# A helical minibinder against a phage glycosyltransferase-type domain

The binder covers a surface of loops, strand residues and neighbouring helices, where exposed nonpolar groups lie among charged side chains. The target is a Glyco_tranf_GTA_type domain-containing protein from an uncultured Caudovirales phage.

Target sequence: MSKVLLIVPTRGRPEKAQEFYDAFKDNSPLTDLVFGLDDDDVEYPRIPGVMYEVNPRAMMNGTLNLIAKKYADQYDYIAFMGDDHRIRTPEWDIRLTEAIKGISHGIAYGNDLLQGENLPTAVLINTSIVRRLGFMAPPAMKHLYLDNFWRDMGKAIGSLRYLDDVIIEHMHYLNGKAEEDAGYQEVNSSAIAMHDYNAYQNYVTHNFEIDKAKLS

Starting binder, 72 residues: MSEEIRELRATFERAKRIVEERGGLEALREGLRLLRAEVARNPDADEEYIREYFSLKRRLRDIYAEVLEARR

Predicted structure:
């Protein structure tokens, strides 16, 4: 049976993490859930049967990559969602893993009701990508452009698969589905947004083709 | 072996029977729900208990896969 690890980095939003779990718990027969927490954050109540990884603050992507590397030999697939995603389609994990079954280095995503096919804001990948590259997303970025990487690399290697009817709703404040909070304000600051834009452009220019070759 | 682990294993045996007898995805979902409900009864679980819970979840998924293969 295929095994999925779902990594959800979260900071300062224990209520959002609870809401995430409530949408996850009955929809995810292949999947173990891990919340990635920062050691300098507010206390998160522990949900029985959920994994927690507490590390020094490494920003969303740093935390994602740490956990993905730690578990790369224990799971067939790794998924990422923000704590502001809500799983709506039952058995989303079966659906997405089936979509890339038999594909080397597959990248699958559903419809987040915001970006849709344009960006895999929630994603499921073959863990082989993490083993080959040493990361789930290029470590140069802190928060943004991870979905651009998954889309662009998945297209480049011919392994990107979109399922329009697998709904993983993105409860983003820009579409009126969430309140803007300190986490959104920090990520949306012009300094972090500019850093990550430049980091991704530099990655595309200097490293993308090298990493693509590792996946061919 | 702690009393909590014995109870967890007993719940796993109930979940296993459901999956073996019914064999469908609904049976797996019900079995996983039983295990989830059982772990919620032990909010002060130690590390050994938590490892056992995740191990039994994986075993239940493997049993489901075996049942599917046998019915192919």
């Amino acid at each position: 049976m295929s095994k999925v690890l779902l990594i959800v980095p979260t900071r300062g939003r224990p209520e959002k993490a609870q809401e995430f779990y409530d949408a996850f718990k009955d929809n995810s027969p292949l999947t173990d859930l891990v919340f990635g927490l920062d050691d300098d954050d507010v206390e998160y109540p522990r949900i029985p049967g959920v994994m927690y990884e507490v590390n020094p603050r490494a920003m969303m992507n740093g935390t994602l990559n740490l956990i993905a590397k730690k578990y790369a030999d224990q799971y067939d697939y790794i998924a990422f969602m923000g704590d502001d995603h809500r799983i709506r389609t039952p058995e989303w994990d079966i659906r997405l893993t089936e979509a890339i079954k038999g594909i080397s280095h597959g990248i699958a995503y559903g419809n987040d009701l915001l970006q849709g096919e344009n960006l895999p804001t929630a994603v499921l990948i073959n863990t082989s990508i993490v083993r080959r590259l040493g990361f789930m997303a290029p470590p140069a970025m802190k928060h943004l452009y991870l979905d651009n990487f998954w889309r662009d690399m998945g297209k480049a290697i011919g392994s990107l698969r979109y399922l329009d009817d697998v709904i993983i709703e993105h409860m983003h404040y820009l579409n009126g589905k969430a309140e803007e909070d300190a986490g959104y304000q920090e990520v949306n600051s012009s300094a972090i947004a500019m850093h990550d834009y430049n980091a991704y452009q530099n990655y595309v220019t200097h490293n993308f083709e090298i990493d693509k070759a590792k996946l061919s | 072996m702690s009393e909590e682990i014995r109870e967890l294993r007993a719940t796993f045996e109930r979940a296993k029977r459901i999956v073996e007898e019914r064999g469908g995805l609904e049976a797996l979902r019900e079995g996983l729900r039983l295990l989830r409900a059982e772990v919620a009864r032990n909010p002060d679980a130690d590390e050994e208990y938590i490892r056992e819970y995740f191990s039994l979840k994986r075993r239940l998924r493997d049993i489901y896969a075996e049942v599917l293969e046998a019915r192919r």

Binder helix 2 runs from the target's E91 and I94, past P29 and D26, to P48 and G49. Helix 3 lies over the target's M51, D32, L30 and N-terminus. All structures and effects described here come from computation, not from experiment. Each candidate carries mutations in the binder and is compared with the parent, the best design up to that point.

## A65I

What does A65I do in helix 3? It is predicted to be neutral, and the parent stays. Alanine rests against the target's M1, whereas isoleucine only grazes it, and binder R61 and Y64 lose their packing on that methionine. The extra bulk apparently finds nothing to fill, and these M1 contacts seem to count for little.

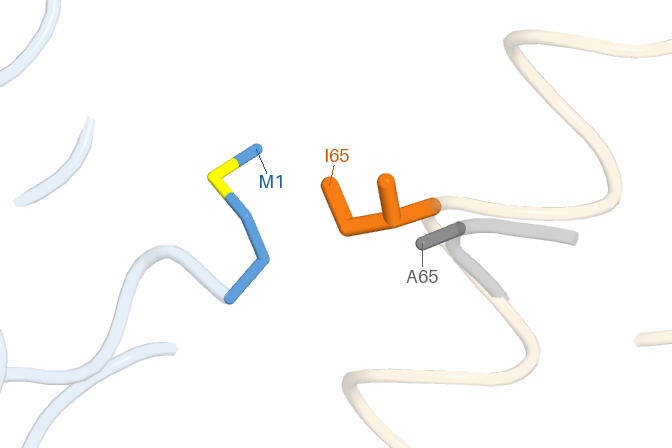
A65I beside target M1, with the old side chain in gray, the new one in orange and target residues in blue. Here and below, any dashes link polar atoms that lie close in one sampled model; the text counts only contacts that most of the models share.

## L28M

How does L28M in helix 2 fare? The modelled interface deteriorates. Leucine packs against the ring of target P29, but methionine hardly reaches it. A branched side chain probably offers the proline a firmer surface than a flexible, unbranched one.

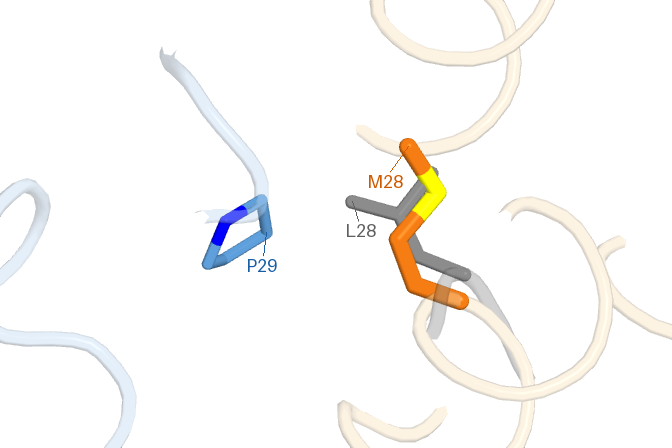
L28M beside target P29.

## L25F

What follows from L25F in helix 2? It is predicted to destabilize the complex greatly. Phenylalanine keeps leucine's contacts with target E91 and I94 and adds P29. However, binder R29 loses its salt bridge to E91, and binder R61 loses its hydrogen bonds to the backbone of target P29 and T31. The larger ring may shift the binder enough to disturb polar contacts on both helices.

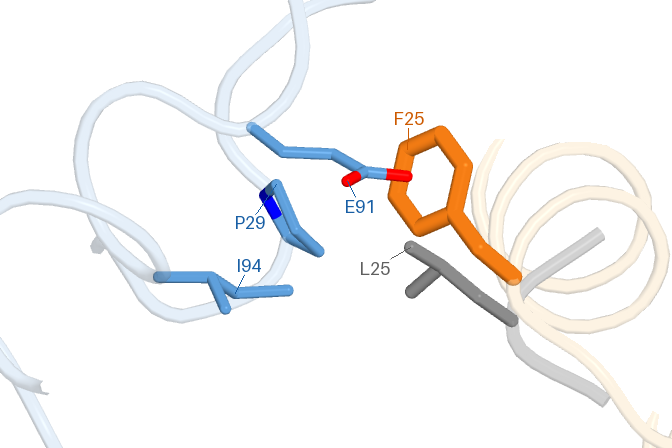
L25F with target P29, E91 and I94.

## L32V

How does L32V in helix 2 compare? Predicted affinity is lower. The shorter valine largely loses leucine's contact with target P29, which suggests that reach matters here. Binder K57 gains a hydrogen bond to the target's T31 backbone, but binder R36 loses its bond to the backbone of target K25 and sits near that lysine's like charge.

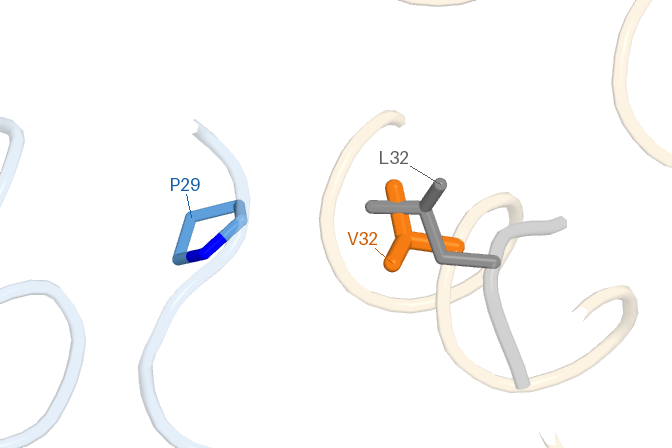
L32V beside target P29.

## R29H

What is the effect of R29H in helix 2? The modelled interface improves, and this candidate becomes the parent. Arginine forms a salt bridge with target E91. Histidine instead hydrogen-bonds to that glutamate and packs on both it and target P29. The compact ring seems to suit a spot where an acid lies next to a nonpolar surface.

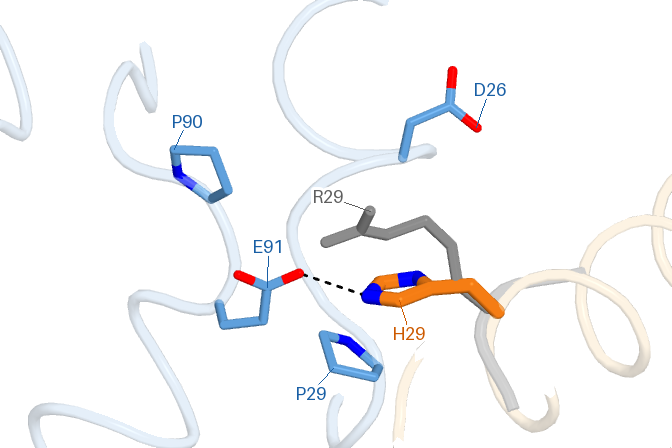
R29H with target D26, P29, P90 and E91.

## R36V + R61M

What happens with R36V + R61M? The pair is predicted to be strongly deleterious, and no reliable binding pose emerges. In the parent, R36 on helix 2 pairs with target D26 and hydrogen-bonds to the K25 backbone. R61 on helix 3 pairs with target D32, bonds to the P29 and T31 backbone, and packs on M1 and L30. Neither replacement can supply those polar interactions, but their separate costs are unknown.

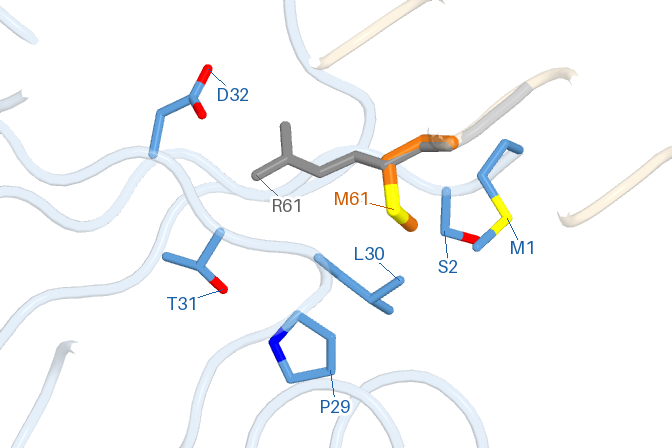
R61M laid onto the parent's pose, with target M1, S2, P29, L30, T31 and D32.

## V39R + A65F

Where does V39R + A65F leave the design? It is inferior by the score. On helix 2, valine covers target P48 and G49, while arginine retains only P48. On helix 3, phenylalanine trades alanine's contact with target M1 for S2 and L30, and binder Y64 also leaves M1. A long, charged side chain may fit poorly against the proline-glycine loop, although either mutation could be responsible.

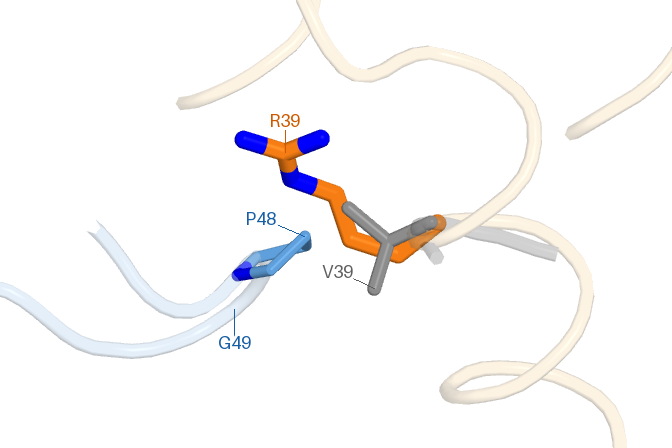
V39R with target P48 and G49.

## R22G + F54A

What comes of R22G + F54A? Predicted affinity is much lower. Position 22, in helix 1, has no consistent target contact before or after. F54, in helix 3, spreads over target D32, G49, V50 and M51, whereas alanine keeps only a faint contact with D32. Binder V39 also loses G49. Removing the ring is the likely cause, though glycine may weaken helix 1 as well.

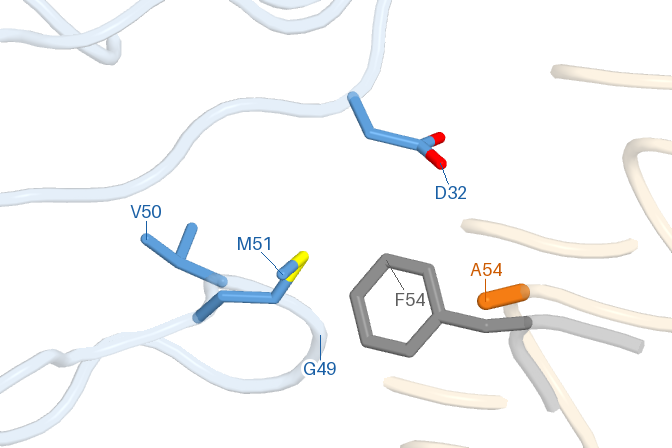
F54A with target D32, G49, V50 and M51.

## K57L + D62Y

How does helix 3 respond to K57L + D62Y? The mutations are predicted to destabilize the complex severely, leaving its arrangement uncertain. K57 forms a salt bridge with target D32 that leucine cannot make, while D62 only brushes target M1. Leaving D32 without this partner is a plausible cause, but the bulky tyrosine could contribute.

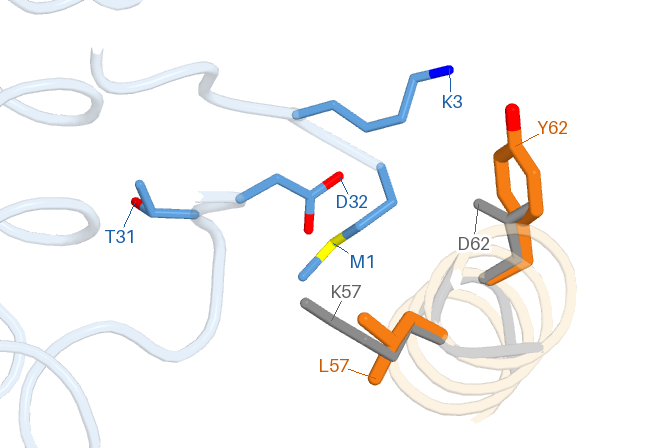
K57L + D62Y laid onto the parent's pose, with target M1, K3, T31 and D32.

## R61L + A65F

What does R61L + A65F do to the same helix? It is predicted to be beneficial, and both mutations are carried forward. Leucine gives up arginine's salt bridge, backbone hydrogen bonds and M1 contact but stays on target L30. Phenylalanine joins it there, while position 65 and binder Y64 both come off M1. Elsewhere, binder K57 gains a hydrogen bond to the target's T31 backbone, D62 pairs with target K3, and L28 packs on target P29.

A nonpolar cover for L30, with K57 tending the polar groups nearby, probably outweighs what is lost. Neither mutation is tested alone, so the credit belongs to the pair.

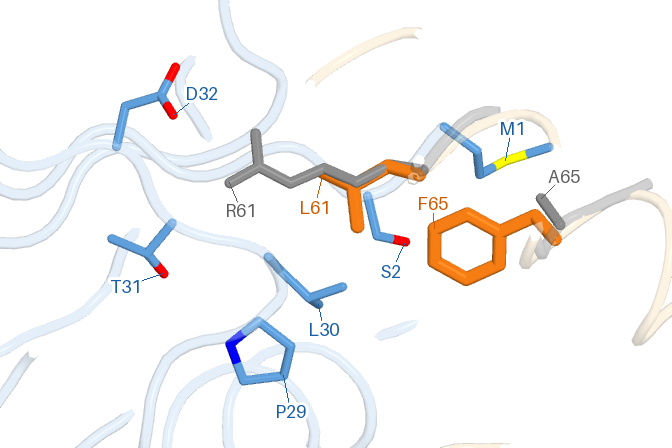
R61L + A65F with target M1, S2, P29, L30, T31 and D32.

## L25F + K57L

How does this parent take L25F + K57L? The candidate is far inferior by the score and has no dependable pose. The mutations replace the leucine on target E91 and I94 and remove the lysine's bonds to target T31 and D32. L25F is already very costly alone in the starting design, so this result cannot establish the cost of K57L.

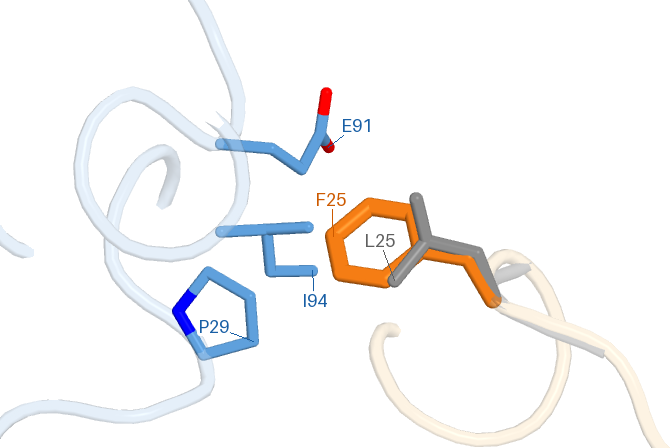
L25F laid onto the parent's pose, with target P29, E91 and I94.

## L32M + F54V

What is the result of L32M + F54V? The modelled interface deteriorates sharply, and the binder cannot be placed with confidence. The parent's L32 sits on target P29, and its F54 spans target D32 and G49 through M51. Valine, like alanine, is probably too small to replace the ring, and methionine may fit the proline less snugly. The two effects cannot be separated.

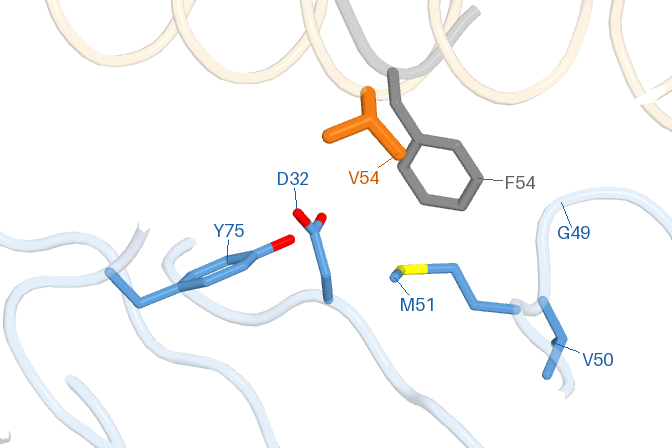
F54V with target D32, G49, V50, M51 and Y75.

## L25K + K57H

What about L25K + K57H? Predicted affinity is far lower, with no trustworthy model of the complex. Lysine at binder position 25 could in principle pair with target E91, but it puts a charge where leucine meets the nonpolar I94. Histidine is shorter than lysine and mostly uncharged, so it may fail to engage target T31 and D32. Either change could explain the loss.

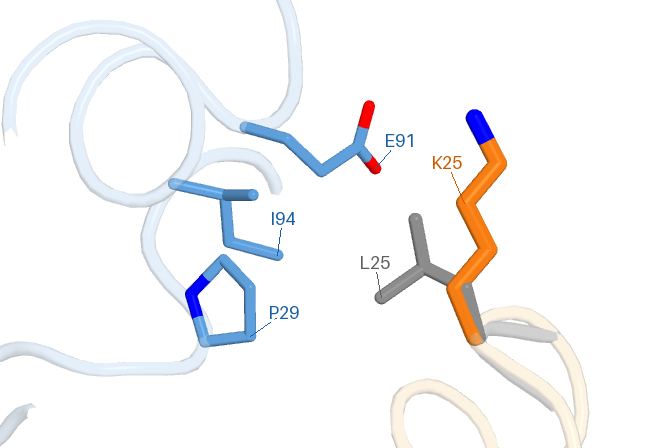
L25K laid onto the parent's pose, with target P29, E91 and I94.

## I50E + L68E

How does I50E + L68E in helix 3 perform? It is predicted to stabilize the complex and becomes the new parent. Neither position touches the target consistently before or after, so contacts do not explain the gain. Glutamate may simply suit these sites better than nonpolar side chains in a binder rich in arginine.

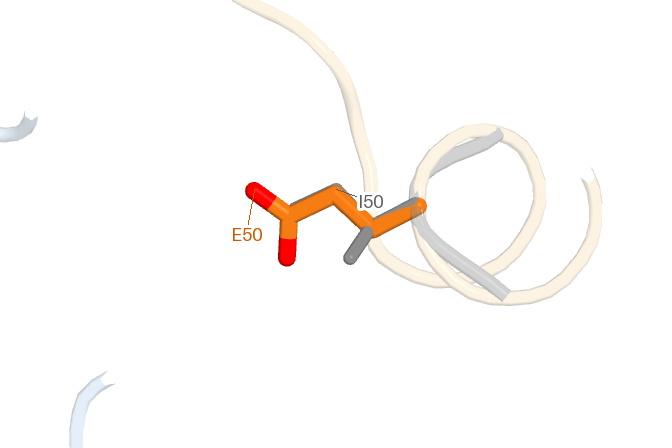
I50E, with no target residue close enough to be drawn.

## A40V + K57E

What does A40V + K57E bring? It is predicted to be highly deleterious, and no convincing pose is found. A40, in helix 2, makes only glancing contact with target P48. K57E removes the lysine's bond to the target's T31 backbone and would set an acid against target D32. Repulsion is the likelier explanation, although valine is not tested separately.

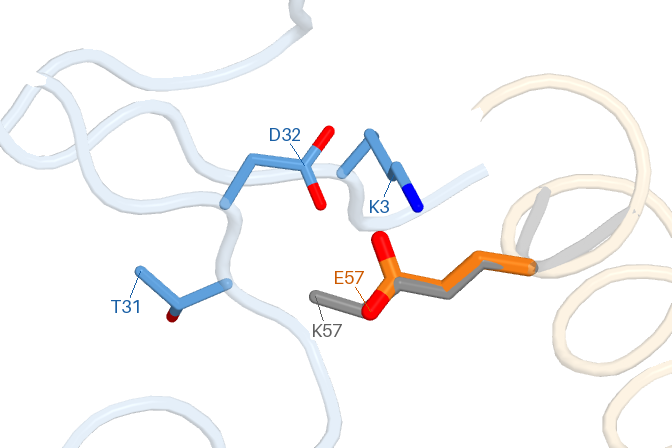
K57E laid onto the parent's pose, with target K3, T31 and D32.

## L28M + H29R

How does L28M + H29R turn out? The modelled interface deteriorates greatly. Methionine again falls mostly out of contact with target P29. Arginine restores the salt bridge to target E91 but gives up histidine's packing on E91 and P29. Both changes thin the cover over the proline, in keeping with the single mutations at these positions.

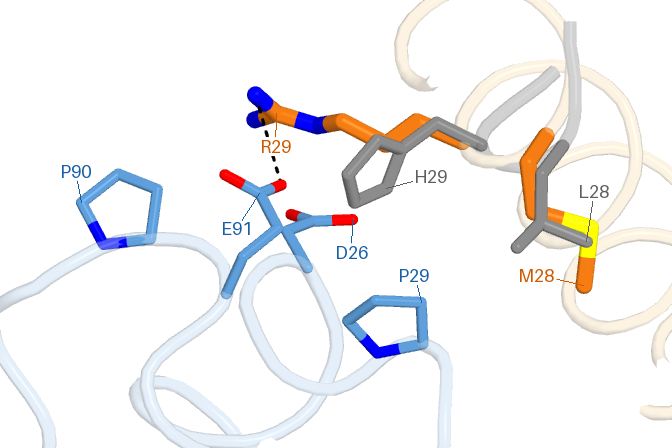
L28M + H29R with target D26, P29, P90 and E91.

## The final design

The best design carries R29H, I50E, R61L, A65F and L68E. It is far superior to the start by the score, and its interface is predicted with confidence.

Final sequence: MSEEIRELRATFERAKRIVEERGGLEALHEGLRLLRAEVARNPDADEEYEREYFSLKRRLLDIYFEVEEARR

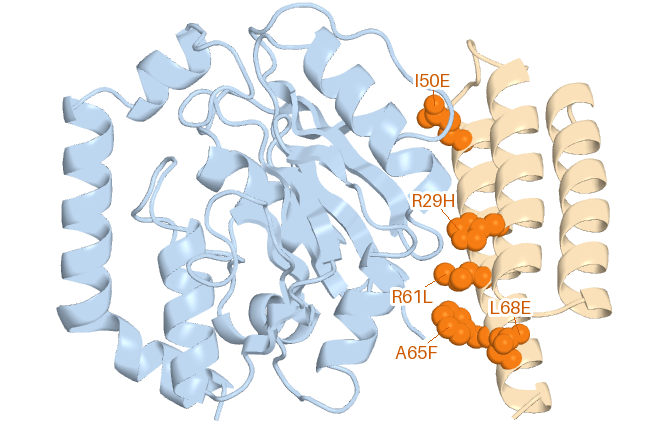
The final complex, with the target in pale blue, the binder in pale orange and the side chains that differ from the start as orange spheres.

## What this target wants from a binder

On helix 2, the predictions favor leucines at binder positions 28 and 32 around target P29, and histidine at 29 to touch both that proline and E91. Leucine at 25 suits target E91 and I94. The best design also retains R36 against target K25 and D26, and V39 on target P48 and G49.

On helix 3, they favor a broad aromatic side chain at 54 over target G49 through M51, lysine at 57 for target T31 and D32, and leucine at 61 with phenylalanine at 65 over target L30. Glutamates at 50 and 68 help as a pair, away from the interface.

The predictions argue against phenylalanine at 25, methionine at 28, valine at 32 and a return to arginine at 29. Shrinking F54 or replacing K57 also looks unfavorable in every candidate that does so, though that evidence comes entirely from paired mutations.